Antibody Fv variants against a clostridial WXG100 protein

The target was the WXG100 family type VII secretion target from Clostridium sp. SHJSY1.

Target sequence: MDNSQIRLSPEAMATRAREYRVEADNILQVVQRMESLLNQLQQEWEGSSSVEFANQFARIKPSFIEGKDLVETIAKQLDTISSAHQDLDSGMAGQIRSFK

Starting Fv, numbered sequentially along each chain: VH: QVQLQETGGGLVQPGGSMKISCVTSGFTFSSYYMSWVRQSPGKGLEWVAEILKKSSGLTTYYAPSVKGRFTVSRDDSQNMVYLQMNNLRAEDTGIYYCAQLQNSGLKLLYWGQGTTVTVSS VL: DIVLTQTPLTLPVSPGQRATISCRASQSLLLNGKSNLNWYQQKPGQPPKLLVHAASNLESGVPARFSGSGSGTDFTLTIHPVEPEDFATYYCQQLYAIPPTFGGGTKLEIK

The predicted pose of the binder on its target:
Amino acid sequence: MDNSQIRLSPEAMATRAREYRVEADNILQVVQRMESLLNQLQQEWEGSSSVEFANQFARIKPSFIEGKDLVETIAKQLDTISSAHQDLDSGMAGQIRSFK
Amino acid sequence: QVQLQETGGGLVQPGGSMKISCVTSGFTFSSYYMSWVRQSPGKGLEWVAEILKKSSGLTTYYAPSVKGRFTVSRDDSQNMVYLQMNNLRAEDTGIYYCAQLQNSGLKLLYWGQGTTVTVSS
Amino acid sequence: DIVLTQTPLTLPVSPGQRATISCRASQSLLLNGKSNLNWYQQKPGQPPKLLVHAASNLESGVPARFSGSGSGTDFTLTIHPVEPEDFATYYCQQLYAIPPTFGGGTKLEIK
């Protein structure tokens, strides 16, 4: 017996949005810890290899921030769908079904 | 030195309205979600409302017992969070705390001293 | 709503003894390998104070005599040895789901 009438309540979508926001914050924390470790390394290690390591991190950091922003965008979209459900009381379940 | 201070509580009749405020200092207010939690002798601690930071869309959430009657808002320029309470009932009586919500750790770390709201018929 | 059931309601202990407080959730609080259950201490006339987050992580400045354990649905706060300043009410709390909920509290009393 499959779950053929899976309908996300506004409260369940808000809980899912929170889960995504936790992951976005985790991504940011990883970036911040990596920056702290890099700064510490540069204080302790000098030379062309240290400079190249810092350059590599600077090149990849924007991709992590874009990833964090994407995850936050997904969370915001879930809140938007949740709000639409609350505003209409009914009928809006079809909106979610079209994106299965 | 983190500080949160609630103000605006007092006595109000059933059906009345009241706005309470929380001023904060000692942390970057715009980077954190904020929550209102109330406490009464009969019901213990009860979450009331949450407001997200601007970069997360300023979304608000409410306990079922207050939804439609209460409105949470924030002013990042003044480091303040507000709770507008309408159509108050006796069961809304309690001490109202504001708290800093740290989403990445799913915790309420810093709390204010509370402001008392008394709804008396 | 996630219901948090605390036992016992009142826990009489003498200073120096072990206190064990239980919290049971009506559904799993597990997220990415962490059980998202917090413990707070509250003394009369004061706001709650966070002691433990994510079931077992002590907050900065919290004495090592406090420890949290458990996973999924069953959680324990342990105080050993109990000190005179530890007599207070203890609450578990989940912030994983909306609405966030608190347990009913356990009052730790001097025996």

All structures and binding outcomes here were computational predictions, and none was measured.

The first variant swapped heavy-chain serine 104 to arginine and light-chain asparagine 32 to glutamine. It ranked lower than the starting design, which remained the template. Ser104 had hydrogen-bonded to target Gln29, and Asn32 to target Glu23. Longer side chains may have spoiled that spacing, but the complex was too uncertain to show it.

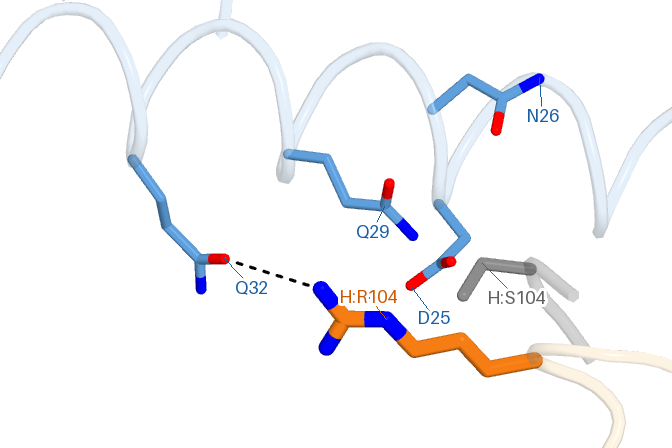
Heavy-chain serine 104 to arginine, with the old side chain gray, the new one orange, and target Asp25, Asn26, Gln29 and Gln32 blue. Here and below, any dashes link polar atoms that lie close in one sampled model; the text goes by what most predictions agree on, which may be fewer bonds.

Changing heavy-chain serine 104 to lysine and light-chain isoleucine 98 to leucine was also inferior by the score. Besides replacing the serine that bonded to target Gln29, this reshaped a CDR-L3 residue that had rested against target Ala14 and Arg18 and made a backbone hydrogen bond to Thr15. Neither replacement could be placed reliably.

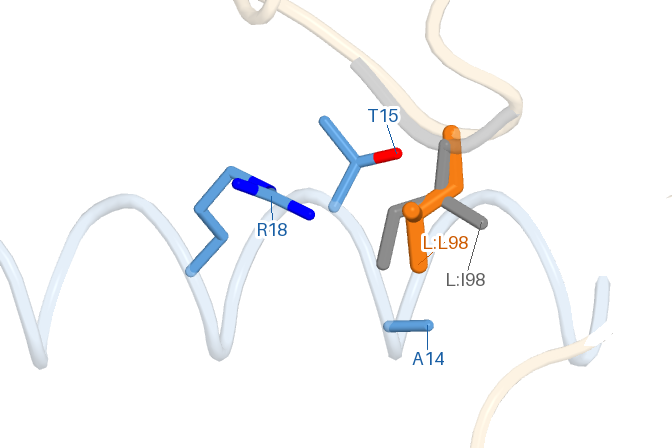
Light-chain isoleucine 98 to leucine, overlaid on the template's pose, with target Ala14, Thr15 and Arg18.

The next variant combined heavy-chain leucine 52 to isoleucine, serine 56 to asparagine and asparagine 103 to glycine with light-chain tyrosine 96 to asparagine. It ranked lower. Leu52 and Ser56 had engaged target Arg21, while Asn103 and Tyr96 had hydrogen-bonded to target Asp25 and Glu19, respectively. Glycine offers no side-chain donor, but without a dependable structure no single swap could be blamed.

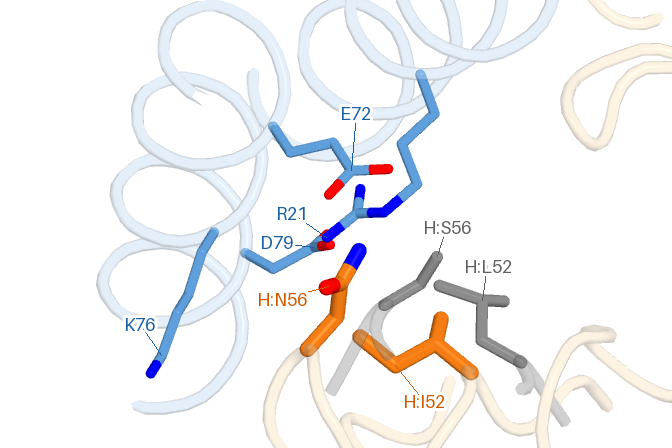
Heavy-chain serine 56 to asparagine and leucine 52 to isoleucine, with target Arg21, Glu72, Lys76 and Asp79.

Heavy-chain leucine 106 to isoleucine, paired with light-chain tyrosine 96 to glutamate, ranked below the template. Leu106 had lain against target Arg18 and Val22, and Tyr96 against target Glu19. The new contacts were unresolved, although a carboxylate beside Glu19 would plausibly be repelled.

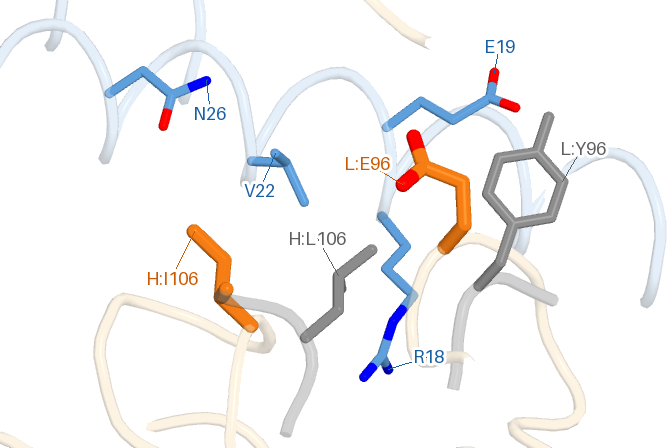
Light-chain tyrosine 96 to glutamate and heavy-chain leucine 106 to isoleucine, with target Arg18, Glu19 and Val22.

Swapping heavy-chain serine 104 to isoleucine and light-chain alanine 97 to histidine was superior by the score, and this variant became the template. In CDR-H3, Ile104 traded the serine's hydrogen bond for packing against target Asp25 and Gln29. In CDR-L3, His97 settled against target Thr15, which alanine had only grazed. Fuller coverage of the helical surface probably helped, though the swaps were not tested separately.

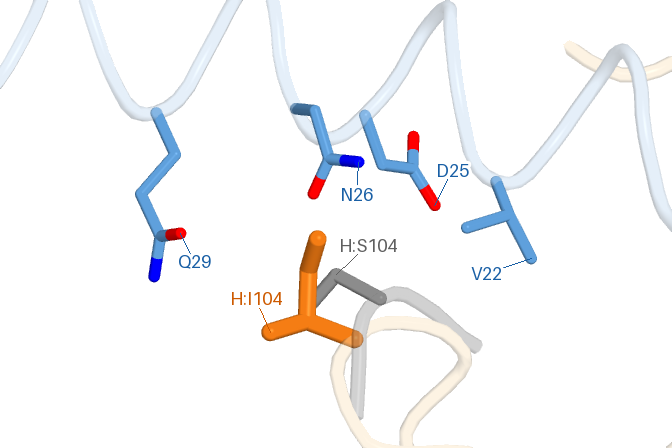
Heavy-chain serine 104 to isoleucine, with target Val22, Asp25, Asn26 and Gln29.

A variant with heavy-chain leucine 106 to methionine and light-chain leucine 95 to proline ranked far lower. Both leucines had met target Arg18, the first through packing and the second through a backbone hydrogen bond. No trustworthy complex emerged. Methionine's flexibility or proline's constraint on the backbone might have unsettled the site around that arginine.

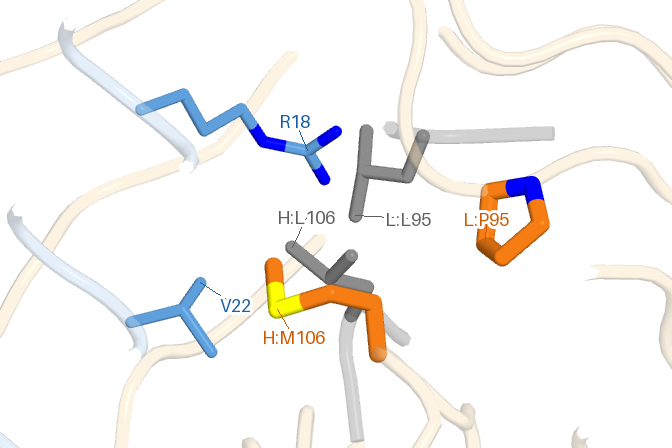
Heavy-chain leucine 106 to methionine and light-chain leucine 95 to proline, with target Arg18 and Val22.

Heavy-chain glycine 57 to alanine and isoleucine 104 to leucine together proved far inferior by the score. Gly57 had only brushed target Lys76, whereas Ile104 had covered target Asp25 and Gln29. The arrangement afterward was uncertain. Alanine could have strained CDR-H2, or leucine's different branching could have fitted the helix less well.

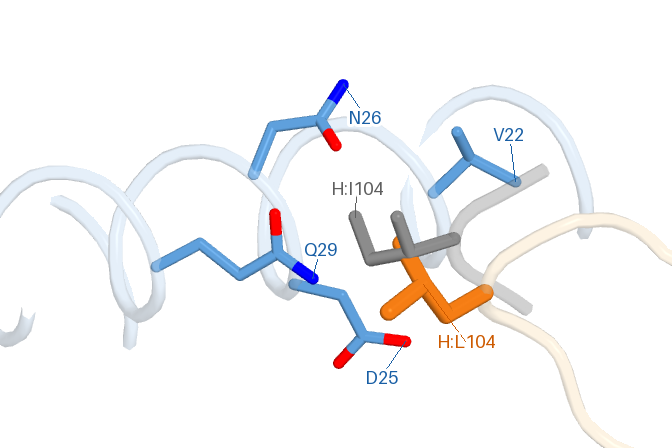
Heavy-chain isoleucine 104 to leucine, with target Val22, Asp25, Asn26 and Gln29.

In CDR-L1, light-chain leucine 31 to phenylalanine and asparagine 32 to arginine ranked higher, and both entered the template. Leu31 had packed against target Glu19, and the larger ring also reached Val22. Arg32 replaced a hydrogen bond to target Glu23 with a salt bridge and packing. The pair appeared to suit a patch where a valine lies between acidic residues.

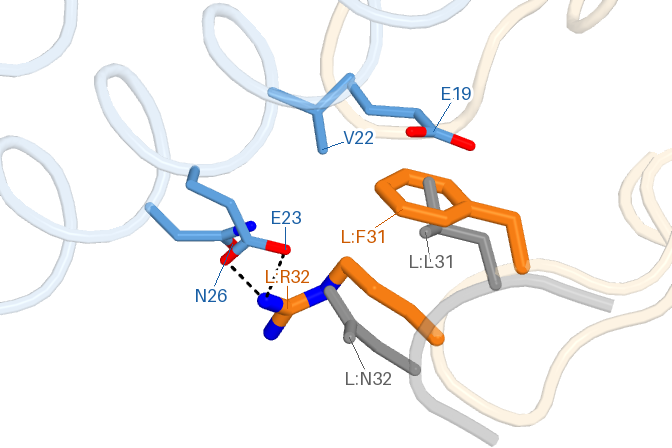
Light-chain leucine 31 to phenylalanine and asparagine 32 to arginine, with target Glu19, Val22, Glu23 and Asn26.

Exchanging heavy-chain isoleucine 104 to leucine and leucine 106 to isoleucine gave a variant that ranked far lower. In the template, Ile104 sat against target Asp25 and Asn26, and Leu106 against target Arg18 and Val22. The replacements could not be located with confidence. Since both preserved size and hydrophobicity, branching seemed to matter at one or both positions.

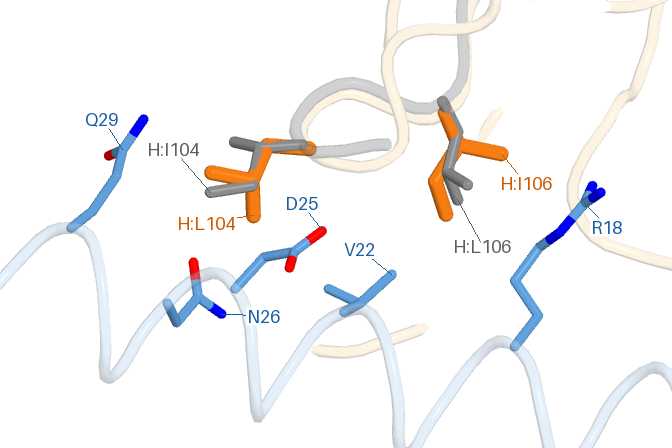
Heavy-chain isoleucine 104 to leucine and leucine 106 to isoleucine, with target Arg18, Val22, Asp25 and Asn26.

Heavy-chain isoleucine 104 to proline with light-chain phenylalanine 31 to arginine ranked about level with the template, which was kept. Pro104 retained packing against target Asp25 and Asn26 and added Val22 and Gln29. Arg31 exchanged the ring's packing for a salt bridge to target Glu19. Light-chain Tyr96 gained a backbone hydrogen bond to target Arg18, while light-chain Arg32 lost its packing against target Glu23. These gains and losses may have cancelled.

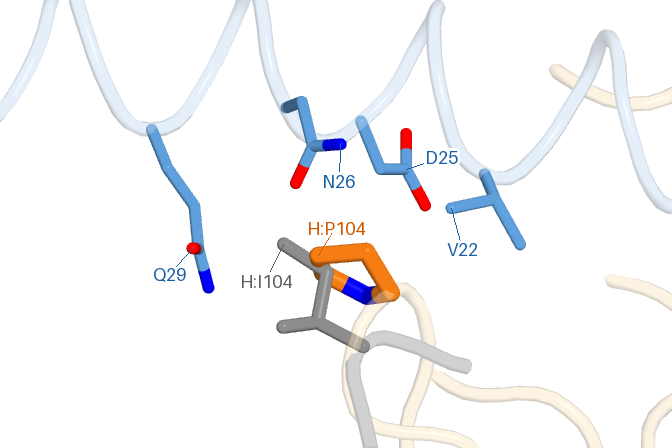
Heavy-chain isoleucine 104 to proline, with target Val22, Asp25, Asn26 and Gln29.

Another variant changed heavy-chain lysine 54 to proline, leucine 101 to isoleucine, glycine 105 to lysine and lysine 107 to isoleucine. Superior by the score, it became the template. Leu101 had skimmed target Arg18, but none of these positions made steady target contact before or after. Light-chain Arg32 gained packing against target Asn26. Direct contacts explained little, and an effect on the shape of CDR-H2 or CDR-H3 was only a possibility.

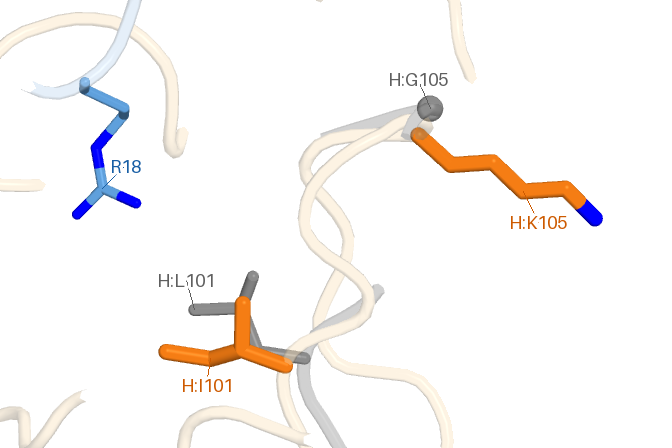
Heavy-chain leucine 101 to isoleucine and glycine 105 to lysine, with target Arg18.

Returning heavy-chain isoleucine 104 to serine while swapping light-chain tyrosine 96 to arginine ranked far lower. Ser104 recovered its hydrogen bond to target Gln29 but gave up packing across Asp25, Asn26 and Gln29. Arg96 formed a salt bridge with target Glu19 in place of tyrosine's hydrogen bond and its packing against Thr15 and Glu19. Heavy-chain Asn103 also lost its bond to the target Arg21 backbone, and light-chain Arg32 left target Asn26. The new polar contacts apparently could not offset these losses.

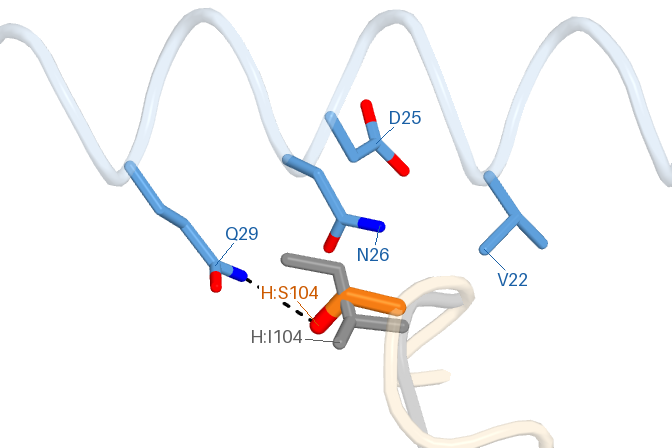
Heavy-chain isoleucine 104 to serine, with target Val22, Asp25, Asn26 and Gln29.

Heavy-chain asparagine 103 to lysine was next combined with light-chain phenylalanine 31 to glutamate, glycine 33 to arginine and histidine 97 to serine. By the score, the result was far inferior. Asn103 had bonded to target Asp25 and the Arg21 backbone, Phe31 had covered target Glu19 and Val22, and His97 had met target Thr15. Gly33 had no stable partner. The prediction left unclear what replaced these contacts.

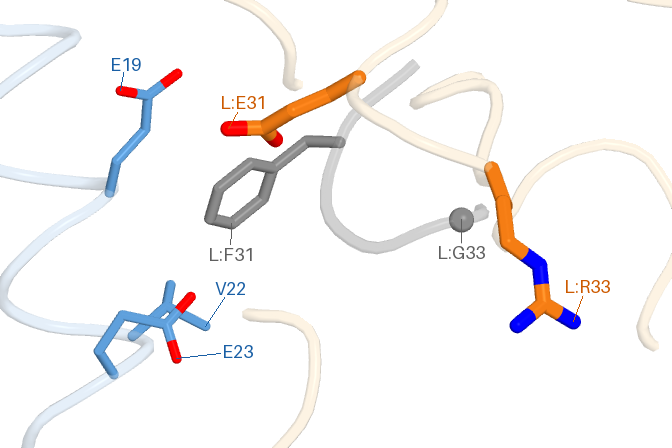
Light-chain phenylalanine 31 to glutamate and glycine 33 to arginine, overlaid on the template's pose, with target Glu19, Val22 and Glu23.

With heavy-chain tyrosine 33 to phenylalanine and light-chain phenylalanine 31 to proline, the design ranked far lower. Tyr33 had made glancing contact with target Arg18, Arg21 and Asp25, and Phe33 brushed only Arg21. Pro31 held no steady contact, and neighboring light-chain Arg32 lost packing against target Glu23 and Asn26. Disruption of CDR-L1 seemed the likelier cause, though the missing hydroxyl could have contributed.

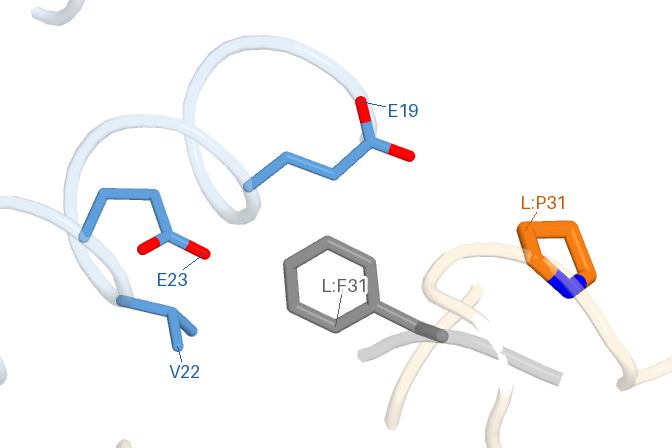
Light-chain phenylalanine 31 to proline, with target Glu19, Val22 and Glu23.

A variant carrying only heavy-chain asparagine 103 to lysine and light-chain phenylalanine 31 to glutamate was far inferior by the score. This pair therefore sufficed for a large drop without the swaps at light-chain positions 33 and 97. The geometry was again unreliable, but glutamate probably faced repulsion from target Glu19 and Glu23, and lysine may have been too long to reproduce asparagine's hydrogen bonds.

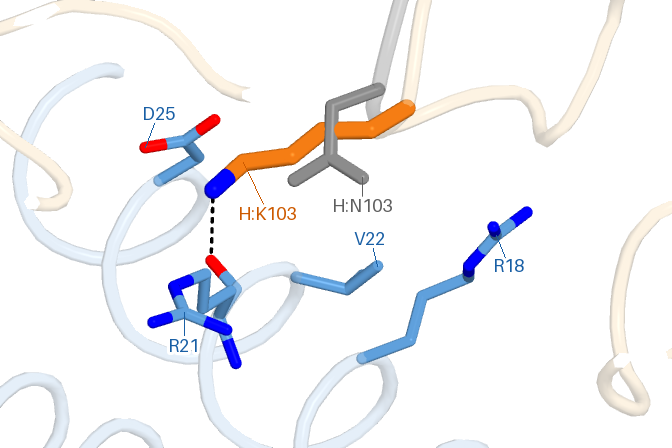
Heavy-chain asparagine 103 to lysine, with target Arg18, Arg21, Val22 and Asp25.

Heavy-chain tyrosine 33 to histidine and threonine 59 to histidine, together with light-chain leucine 95 to isoleucine and tyrosine 96 to arginine, ranked far below the template. Tyr33 had touched the target only lightly, but Thr59, Leu95 and Tyr96 had engaged target Asp79, Arg18 and Glu19, respectively. With no credible model of the new interface, the loss could not be apportioned.

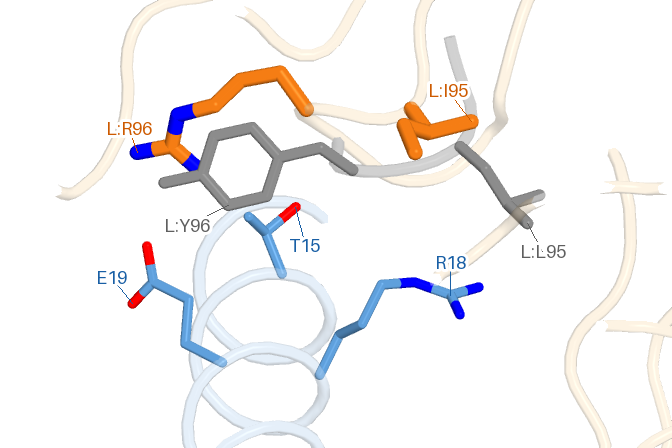
Light-chain tyrosine 96 to arginine and leucine 95 to isoleucine, overlaid on the template's pose, with target Thr15, Arg18 and Glu19.

Swapping heavy-chain serine 56 to alanine, threonine 59 to valine and leucine 106 to tyrosine, plus light-chain tyrosine 96 to isoleucine, was inferior by the score. Ala56 lost the hydrogen bonds to target Arg21 and Glu72, Val59 scarcely reached target Asp79, and Ile96 let go of target Glu19. Tyr106 preserved packing against target Arg18 and Val22, and light-chain Leu95 gained packing against that arginine. However, heavy-chain Asn103 and light-chain Phe31 and Arg32 all shed contacts, suggesting a wider loosening of the modelled interface.

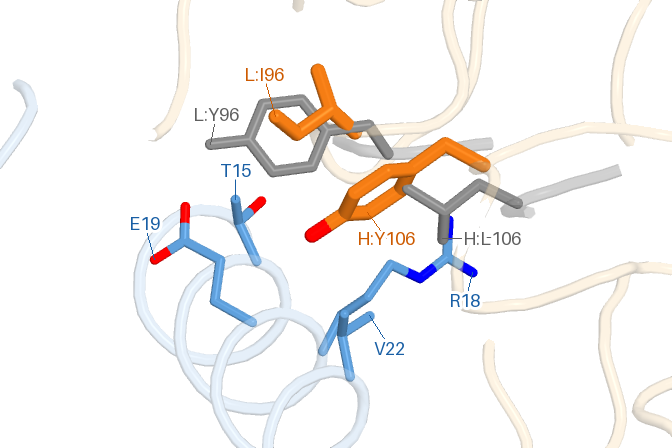
Heavy-chain leucine 106 to tyrosine and light-chain tyrosine 96 to isoleucine, with target Thr15, Arg18, Glu19 and Val22.

Heavy-chain glutamate 50 to glutamine, leucine 52 to aspartate and isoleucine 104 to alanine were combined with light-chain phenylalanine 31 to asparagine. The variant ranked far lower. It removed the charge behind Glu50's salt bridge to target Arg18, along with hydrophobic bulk that had lain against target Arg21, Val22 and Asp25. Any of these losses could have mattered, and the new contacts remained undetermined.

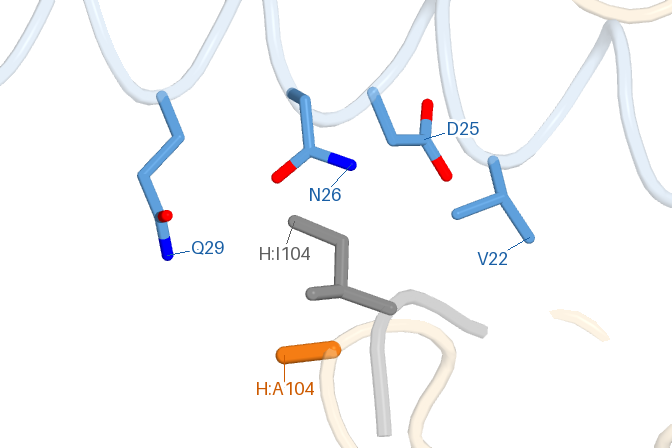
Heavy-chain isoleucine 104 to alanine, overlaid on the template's pose, with target Val22, Asp25, Asn26 and Gln29.

The best design was the template carrying heavy-chain Pro54, Ile101, Ile104, Lys105 and Ile107 with light-chain Phe31, Arg32 and His97. It ranked far higher than the start, and its interface was predicted with moderate confidence.

Best sequence: VH: QVQLQETGGGLVQPGGSMKISCVTSGFTFSSYYMSWVRQSPGKGLEWVAEILKPSSGLTTYYAPSVKGRFTVSRDDSQNMVYLQMNNLRAEDTGIYYCAQIQNIKLILLYWGQGTTVTVSS VL: DIVLTQTPLTLPVSPGQRATISCRASQSLLFRGKSNLNWYQQKPGQPPKLLVHAASNLESGVPARFSGSGSGTDFTLTIHPVEPEDFATYYCQQLYHIPPTFGGGTKLEIK

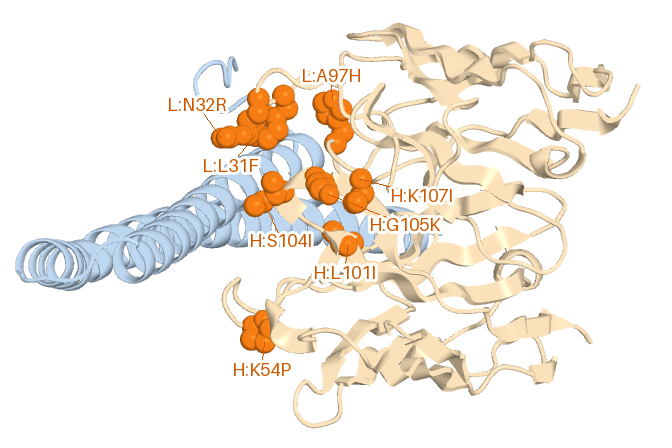
The whole final complex, with the target pale blue, the binder pale orange and side chains that differ from the start as orange spheres.

The predictions favored close coverage of the target's helical face from Ala14 to Gln29. Target Arg18 was held by an acid at heavy-chain position 50, by hydrophobic heavy-chain Leu106 and light-chain Ile98, and by a backbone hydrogen bond from light-chain Leu95. Heavy-chain Leu52, Ser56, Thr59 and Tyr61 supplied packing and hydrogen bonds around target Arg21, Glu72 and Asp79. Target Asp25 was met by the charge of heavy-chain Lys53 and the short amide of Asn103, with isoleucine favored beside them at position 104. On the light chain, the preferred set was an aromatic ring at 31 over target Glu19 and Val22, arginine at 32 opposite target Glu23, tyrosine at 96 against target Glu19, and histidine at 97 against target Thr15. Heavy-chain Pro104 with light-chain Arg31 was a comparable alternative.

The predictions disfavored variants that put glutamate near target Glu19, proline at light-chain 31 or 95, or arginine, lysine or leucine at heavy-chain 104, as well as those replacing heavy-chain Asn103, heavy-chain Leu106 or light-chain Tyr96. Every variant carried more than one swap, so these preferences for individual positions remained inferences.